The target is NrdH-redoxin, a small thioredoxin-like protein from a Flavobacteriales bacterium. Its site combines a helical face, bearing an arginine beside small hydrophobic and aromatic side chains, with loops that present a tryptophan and neighboring glutamates.

Target sequence: MERIIMYGTTWCGDCVRAKAVFDHYKIDYDFVNIEEDEMAAKKVMEINNGKRVVPTLIIGKVPYTNPSYSELQELIQPYISKED

The binder is an antibody Fv, numbered sequentially along each chain, with this starting sequence: VH: QVQLTESGPGLVAPSQSLSITCTVSGFSLTEYVVHWVRQPPGKGLEWLVVIYPGGDAYYNSALKSRLSISKDNSKSQVFLKMNSLQTDDTAMYYCARLGDDGYWGQGTTLTVSS VL: DIELTQSPATLSVTPGDSVSLSCRASQSIDADLHWYQQKSHESPRLLIKYADLLESGIPSRFSGSGSGTDFTLSINSVETEDFGMYFCQQEDDYPYTFGGGTKLEIK

Folding the sequences together gives this model.
Amino acid sequence: MERIIMYGTTWCGDCVRAKAVFDHYKIDYDFVNIEEDEMAAKKVMEINNGKRVVPTLIIGKVPYTNPSYSELQELIQPYISKED
Amino acid sequence: QVQLTESGPGLVAPSQSLSITCTVSGFSLTEYVVHWVRQPPGKGLEWLVVIYPGGDAYYNSALKSRLSISKDNSKSQVFLKMNSLQTDDTAMYYCARLGDDGYWGQGTTLTVSS
Amino acid sequence: DIELTQSPATLSVTPGDSVSLSCRASQSIDADLHWYQQKSHESPRLLIKYADLLESGIPSRFSGSGSGTDFTLSINSVETEDFGMYFCQQEDDYPYTFGGGTKLEIK
Repeated sequence: MERIIMYGTTWCGDCVRAKAVFDHYKIDYDFVNIEEDEMAAKKVMEINNGKRVVPTLIIGKVPYTNPSYSELQELIQPYISKED
Repeated sequence: QVQLTESGPGLVAPSQSLSITCTVSGFSLTEYVVHWVRQPPGKGLEWLVVIYPGGDAYYNSALKSRLSISKDNSKSQVFLKMNSLQTDDTAMYYCARLGDDGYWGQGTTLTVSS
Repeated sequence: DIELTQSPATLSVTPGDSVSLSCRASQSIDADLHWYQQKSHESPRLLIKYADLLESGIPSRFSGSGSGTDFTLSINSVETEDFGMYFCQQEDDYPYTFGGGTKLEIK
């Protein structure tokens, strides 16, 4: 399974919420801070019609722009560990 | 290990100014926001202000005219100032990271009394 | 400002009882609601974040539910260390606000 990529910032509230969800379910993801990565910021704007919207997630090679809490919960279901 | 520690004057006369310091460790002020929250004795919690990594701040509008916040990233310190103190400003003052693992300082008591 | 109304103001129970605490927001706050416990002379302790995510290190007898305007903190089989104050807090919009609290006390 490809790793989830989150483009965001450390202080954006919706980014912190997404991080809290991933951490709670122990989901591996790559965080890309767009304040420190100009190429990543450009990619985010390309995905979002010129807008710098965070978080922007790549899940299964598909971009998702700032999904709602319920949408995020649905998207991550395949990544939740069932191991005891 | 993330820690936040408040320090302040303890007792202040009415109409004077408060200055309290939050000293942080285990994280960088260039990456995380810090909030100030107060709690009057026996009462609930009141959010005061947040300061962002870049230095922008957002204030509780009810107190905005009397509050200012600043920080020194190299000293890992956040500074809260409040002017024109009144007796109802008596409270425990906390600094905290609210939108992450719930890190709070132990608080510092301010008593405003003549 | 977003008002958070907690009920009841006081809840008197016997250890072993199961209880639910209510927090109602004056407008939709999605899932941006946190629950804190505060014992006398202590800093608030985060229990539940984003309505239903149990914080690491918090006993599994605590759980949260709800979205929009109506939220519930549940404690299954209250233990003696659970008595104290419980606050909800929203972070949907500034200024961040807290509920007035529910006191959980021994009957």

All structures and binding effects here are computed predictions, and experiments might show otherwise.

At the start, the heavy chain meets the loops around target Thr10 and Trp11, while the light chain covers the helical face around target Arg17, Ala20 and Tyr69. Each mutant is built on the running best and compared with it.

The first mutant is heavy-chain Glu31Leu, in CDR-H1. The glutamate hydrogen-bonds through its backbone to target Thr10 and lies near the like charge of target Glu36. With Glu31Leu present, the binder's predicted hold on the target stays about the same. Leucine keeps the backbone bond and removes the charge apposition, which apparently costs little. The starting design remains the running best.

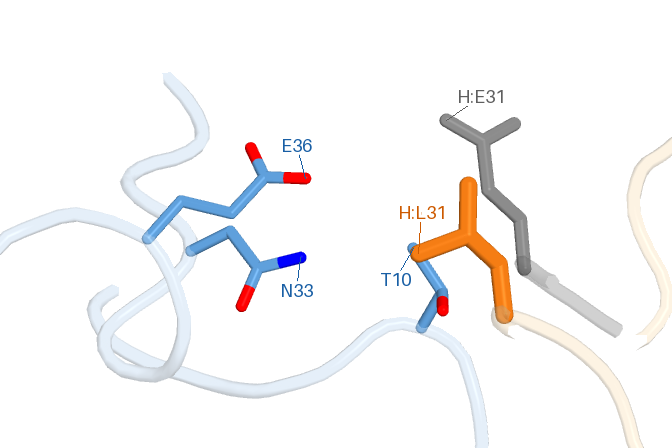
Heavy-chain Glu31Leu, with the old side chain gray, the new one orange, and target Thr10, Asn33 and Glu36 blue. Each close-up shows one of several predicted models, with close polar atoms joined by dashes; the text follows the consensus of the predictions, so the two can differ.

Heavy-chain Glu31Leu/Gly54His repeats that mutation and also replaces a CDR-H2 glycine that has no steady target contact. The predicted consequence is strengthened binding. Leu31 retains the backbone bond, and His54 hydrogen-bonds to target Glu35. Since leucine alone changes little, the gain probably comes from histidine offering a donor to the carboxylate. Both mutations enter the running best.

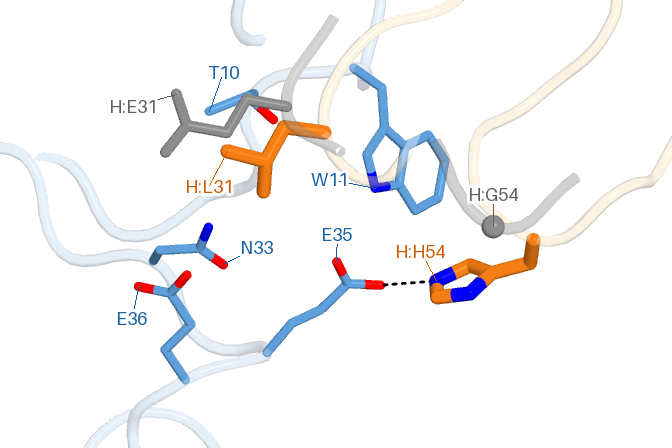
Heavy-chain Glu31Leu/Gly54His with target Thr10, Trp11, Glu35 and Glu36.

Heavy-chain Tyr52Glu replaces a CDR-H2 ring that rests against target Trp11. Carrying it, the binder is expected to attach more firmly. Glu52 still lies against the tryptophan, and heavy-chain Val33 now does too. Glutamate's methylene groups can cover an indole with less bulk than tyrosine, which may let the ring settle closer to the heavy chain. The mutation is carried forward.

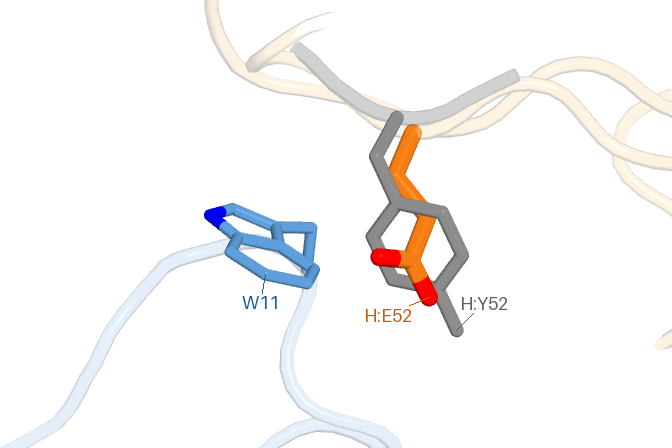
Heavy-chain Tyr52Glu with target Trp11.

Heavy-chain Gly99Phe adds a ring in CDR-H3, where glycine makes no lasting contact with the target. Following this mutation, modelled binding is essentially unaltered. Phenylalanine finds no steady partner either. Elsewhere, heavy-chain Asp101 approaches the like charge of target Asp23, and light-chain Lys49 leaves target Ala20, without evident net effect. The running best is unchanged.

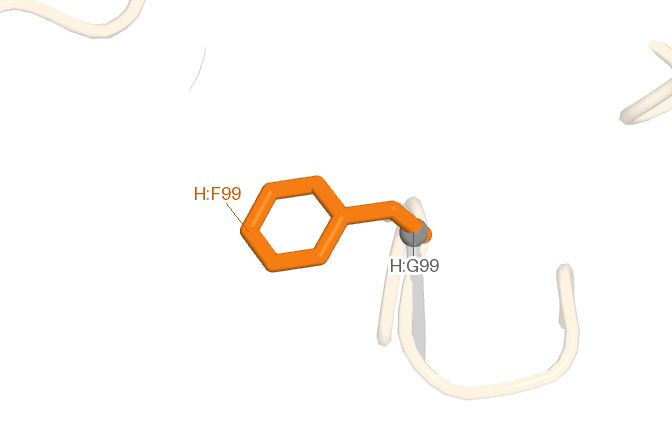
Heavy-chain Gly99Phe, with no target residue near enough to be drawn.

The next mutant joins heavy-chain Leu31Ser to light-chain Tyr50Met. In the running best, Leu31 leans on target Thr10 as well as bonding to it, while Tyr50, in CDR-L2, spans target Arg17, Ala20 and Tyr69. With both mutations present, the predicted hold loosens greatly, and neither is kept. Serine preserves only the backbone bond, and methionine reaches Arg17 and Tyr69 but misses Ala20. Lost packing is a likely cause, though the share of each chain is unresolved.

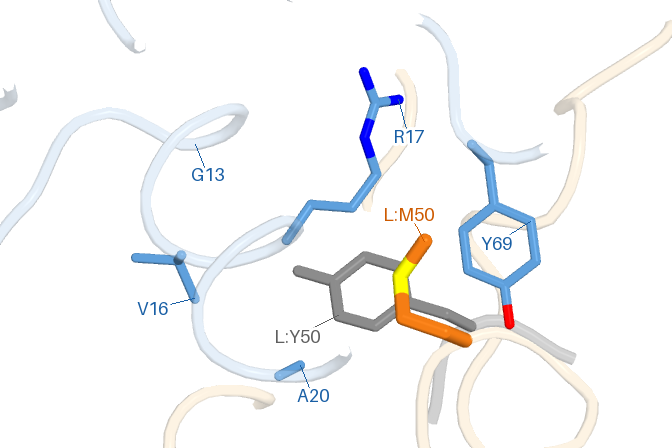
Light-chain Tyr50Met with target Val16, Arg17, Ala20 and Tyr69.

Heavy-chain Val33Ser with light-chain Asp32Ser alters a valine lying against target Trp11 and a CDR-L1 aspartate salt-bridged to target Arg17. The computed consequence is weakened binding, so the running best stands. Ser33 only grazes the tryptophan, and Ser32 has no steady partner. Serine offers neither valine's nonpolar surface nor aspartate's charge, and either loss could account for the decline.

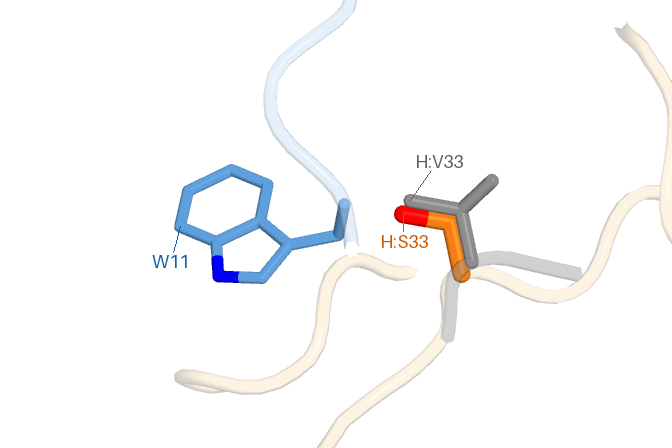
Heavy-chain Val33Ser with target Trp11.

Heavy-chain Leu31Ala with light-chain Leu53Phe changes the leucine on target Thr10 and a CDR-L2 leucine seated among target Ala20, Val21 and His24. Carrying the pair, the binder is predicted to attach less firmly, and the mutant is set aside. Alanine keeps the backbone bond without the packing. Phenylalanine retains leucine's partners, but light-chain Lys49 loses target Ala20, and light-chain Tyr50 and Asp52 lose target Tyr69. The larger ring may displace its neighbors, although the alanine could also contribute.

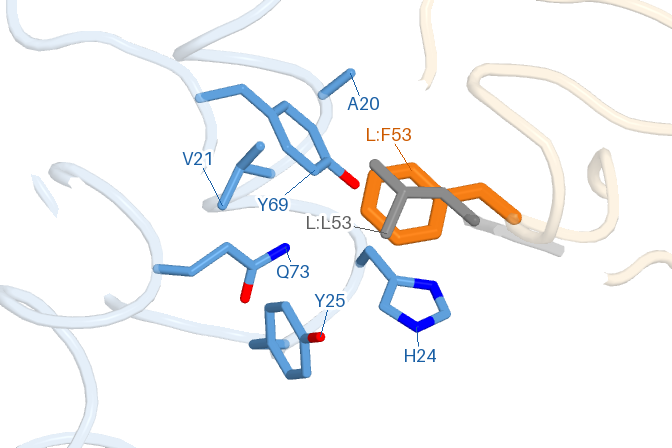
Light-chain Leu53Phe with target Ala20, Val21, His24 and Tyr69.

Heavy-chain Glu52Tyr/His54Asp replaces residues that both now touch target Trp11, the histidine also bonding to target Glu35. Following these mutations, predicted binding is sharply reduced, and neither is retained. Tyr52 contacts the tryptophan, but heavy-chain Val33 no longer does, and Asp54 holds no steady contact. The mutant reverses an earlier gain and puts a carboxylate where Glu35 had a donor, so both changes plausibly count.

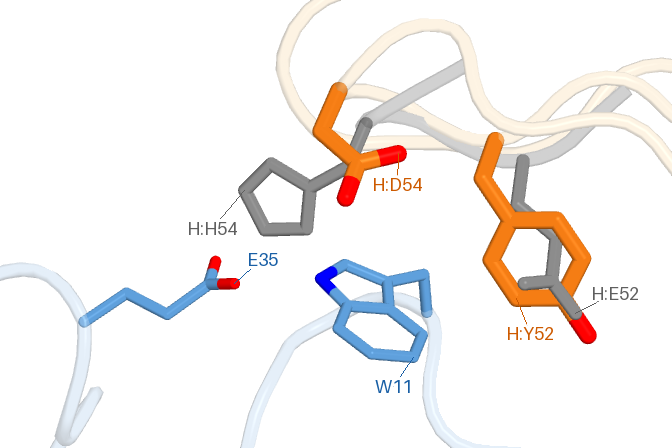
Heavy-chain Glu52Tyr/His54Asp with target Trp11 and Glu35.

Heavy-chain Pro53Ala with light-chain Leu53Pro exchanges a proline resting on target Trp11 and the leucine against target Ala20, Val21 and His24. With these present, the hold is expected to loosen greatly, and the running best stays. No reliable binding pose emerges, so contacts cannot explain the result. Because proline restricts the backbone, removing it from one loop and adding it to another might reshape either.

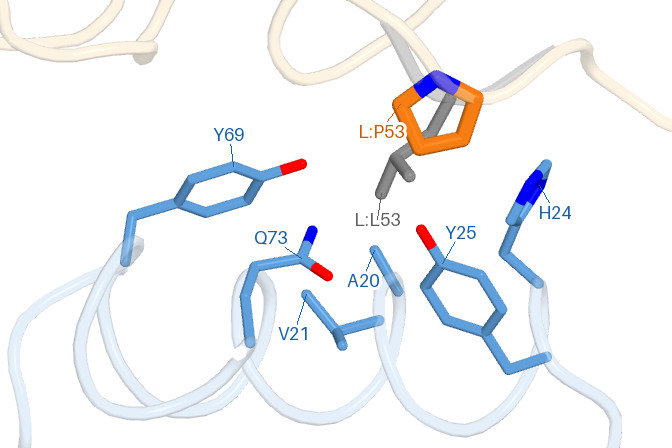
Light-chain Leu53Pro, laid onto the earlier design's pose, with target Ala20, Val21 and His24.

Heavy-chain Tyr32Ile/Val33Asn changes adjacent CDR-H1 residues: the tyrosine brushes target Thr10 and Trp11, and the valine lies against Trp11. The predicted consequence is strengthened binding. Ile32 only skims Thr10, while Asn33 hydrogen-bonds to the backbone of Trp11. An amide may reach a main-chain partner that the shorter serine, tried earlier, does not, but the effect of isoleucine cannot be separated from it. Both mutations join the running best.

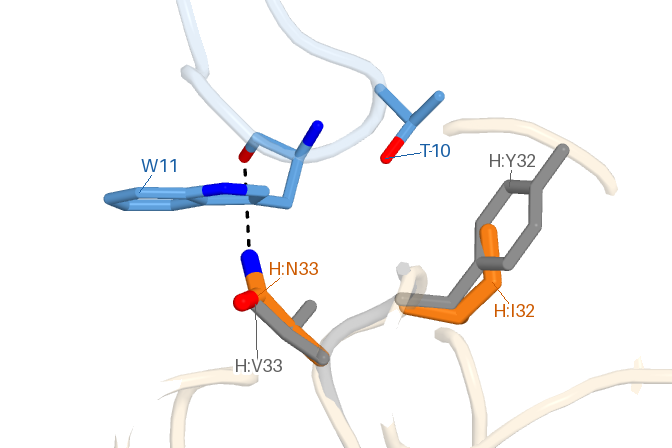
Heavy-chain Tyr32Ile/Val33Asn with target Thr10 and Trp11.

Heavy-chain Glu52Tyr/His54Arg replaces the glutamate on target Trp11 and the histidine that touches both Trp11 and its hydrogen-bond partner, target Glu35. Carrying them, the binder is modelled to attach far less firmly, and they are dropped. Tyr52 meets the tryptophan, while Arg54 forms a salt bridge with Glu35 but gives up the Trp11 contact. Charge pairing apparently cannot offset the return of tyrosine, the loss of histidine's fit, or both.

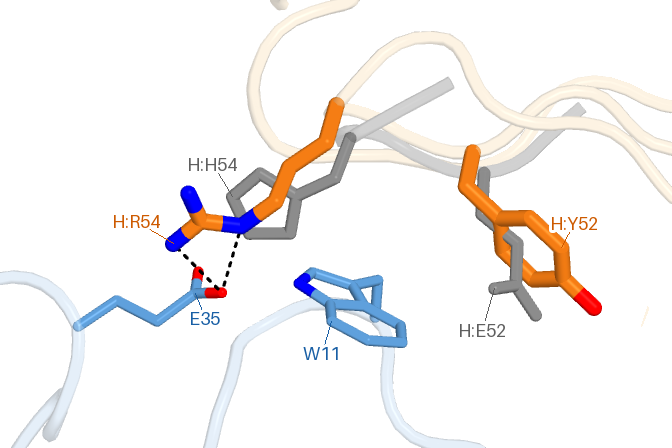
Heavy-chain Glu52Tyr/His54Arg with target Trp11 and Glu35.

Heavy-chain Leu31Asn with light-chain Leu53Val again changes the leucines, the former on target Thr10 and the latter on target Ala20, Val21 and His24. Following these mutations, computed binding is greatly reduced, leaving the running best in place. The complex is too uncertain for new contacts to be assigned. Asparagine is polar and valine is shorter than leucine, so poorer nonpolar packing is possible, but this is conjecture.

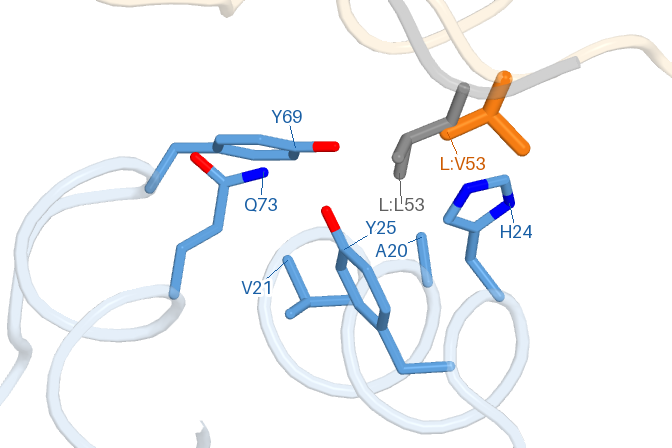
Light-chain Leu53Val with target Ala20, Val21 and His24.

Heavy-chain Leu31Ser/His54Asn substitutes small polar residues for the leucine on target Thr10 and the histidine on target Trp11 and Glu35. With both present, the predicted hold loosens, and neither is adopted. Serine keeps just the backbone bond, and asparagine makes no persistent contact. Although asparagine can donate a hydrogen bond, it seems to lack histidine's reach, and the lost leucine packing may add to the cost.

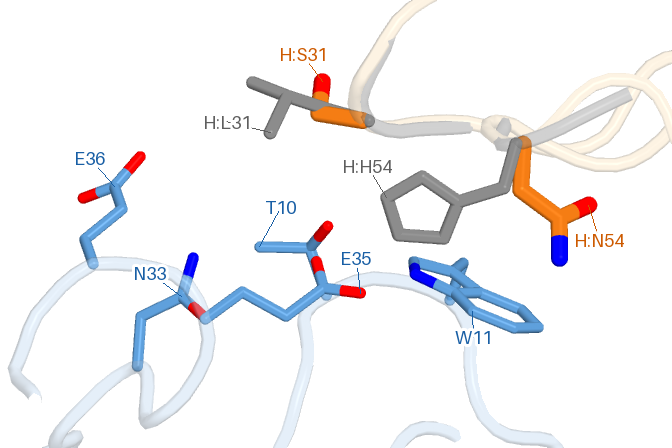
Heavy-chain Leu31Ser/His54Asn with target Thr10, Trp11, Glu35 and Glu36.

Light-chain Tyr50Ile/Leu53Gln alters the tyrosine across target Arg17, Ala20 and Tyr69 and the leucine across target Ala20, Val21 and His24. The expected consequence is severely weakened binding, and the running best is retained. The binder cannot be placed with confidence, so no contacts account for this. Trading a flat ring for a branched chain, and a hydrocarbon for an amide, may spoil the match to the helical face.

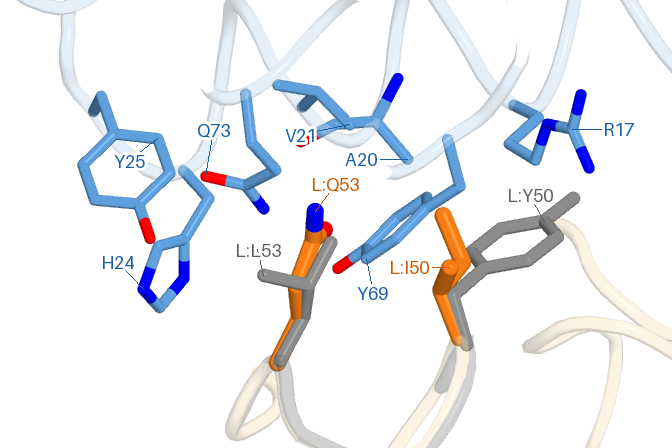
Light-chain Tyr50Ile/Leu53Gln, laid onto the earlier design's pose, with target Arg17, Ala20, Val21, His24 and Tyr69.

Heavy-chain His54Val with light-chain Asp32Ile puts aliphatic groups in place of the histidine on target Trp11 and Glu35 and the aspartate paired with target Arg17. Carrying these, the binder is predicted to attach much less firmly, and the mutant is discarded. Both new side chains make only glancing contact with the former partners. Neither can hydrogen-bond or pair charges, which probably leaves the target's charged groups poorly compensated.

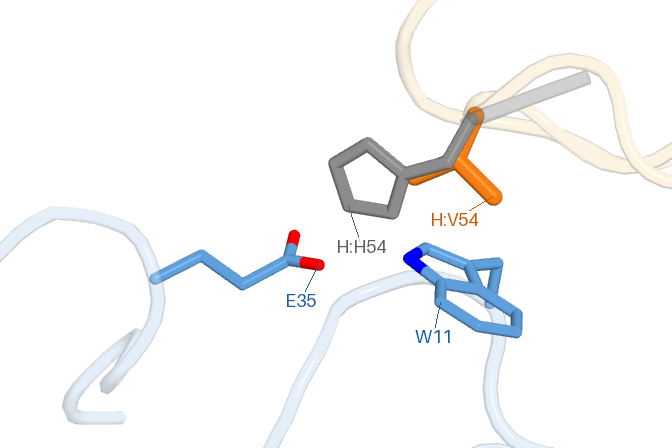
Heavy-chain His54Val with target Trp11 and Glu35.

Light-chain Tyr50Lys changes only the ring lying across target Arg17, Ala20 and Tyr69. Following this mutation, predicted binding is greatly reduced, and it is not kept. The binder adopts a different pose, with Lys50 against target Val53 and Asn66 and hydrogen-bonded to the backbone of target Val54. Losing the ring and bringing a positive charge near Arg17 probably disfavors the original arrangement.

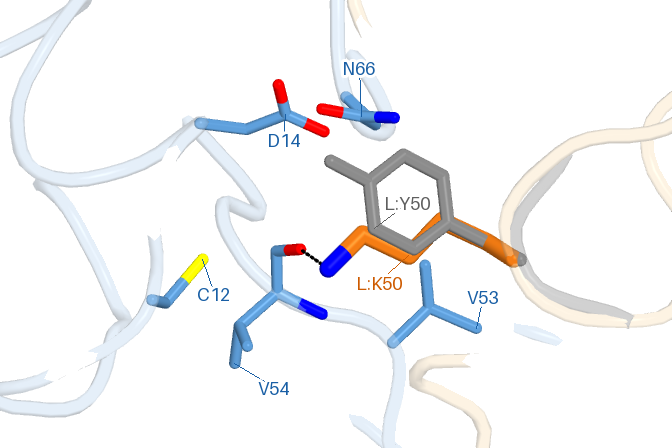
Light-chain Tyr50Lys, with the old binder laid onto the new pose, beside target Val53, Val54 and Asn66.

The best design overall carries heavy-chain Glu31Leu/Tyr32Ile/Val33Asn/Tyr52Glu/Gly54His and the original light chain. It is predicted to bind far better than the start, and its interface is modelled with confidence.

Final sequence: VH: QVQLTESGPGLVAPSQSLSITCTVSGFSLTLINVHWVRQPPGKGLEWLVVIEPHGDAYYNSALKSRLSISKDNSKSQVFLKMNSLQTDDTAMYYCARLGDDGYWGQGTTLTVSS VL: DIELTQSPATLSVTPGDSVSLSCRASQSIDADLHWYQQKSHESPRLLIKYADLLESGIPSRFSGSGSGTDFTLSINSVETEDFGMYFCQQEDDYPYTFGGGTKLEIK

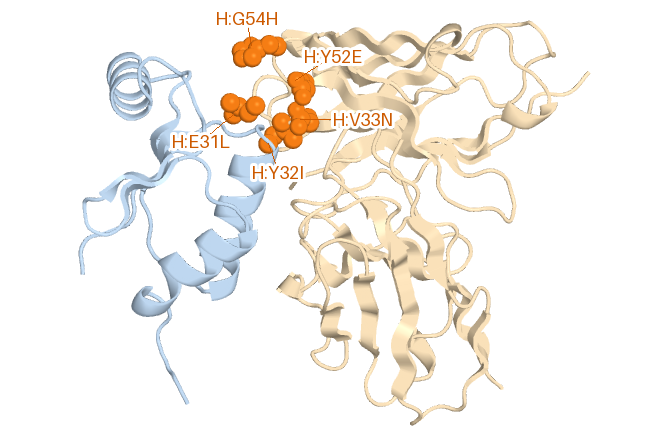
The whole final complex, with the target pale blue, the binder pale orange and the side chains that differ from the start as orange spheres.

The predictions favor a heavy chain that fits closely around target Trp11 and bonds to the polar groups nearby. Heavy-chain Glu52, Pro53 and His54 line the tryptophan, with glutamate preferred to tyrosine and the histidine also bonding to target Glu35. Heavy-chain Asn33, favored in company with Ile32, engages the tryptophan's backbone. Heavy-chain Leu31 adds nonpolar contact with target Thr10, though it brings no clear gain alone, and heavy-chain Asp100, never varied, rests on target Val16.

On the helical face, the predictions favor keeping what the light chain already offers: acidic Asp30 and Asp32 for target Arg17, aromatic Tyr50 across target Arg17, Ala20 and Tyr69, and medium-sized, nonpolar Leu53 against target Ala20, Val21 and His24. Light-chain Ala31 and Asp52 complete the contact with target Tyr69, but like Asp30 they are untested. The predictions argue directly against lysine at light-chain position 50 and a return to tyrosine at heavy-chain position 52. On the less certain evidence of paired mutations, they also discourage removing the charge of light-chain Asp32, changing the size or polarity of light-chain Leu53, and replacing heavy-chain His54, even with a residue that forms a salt bridge.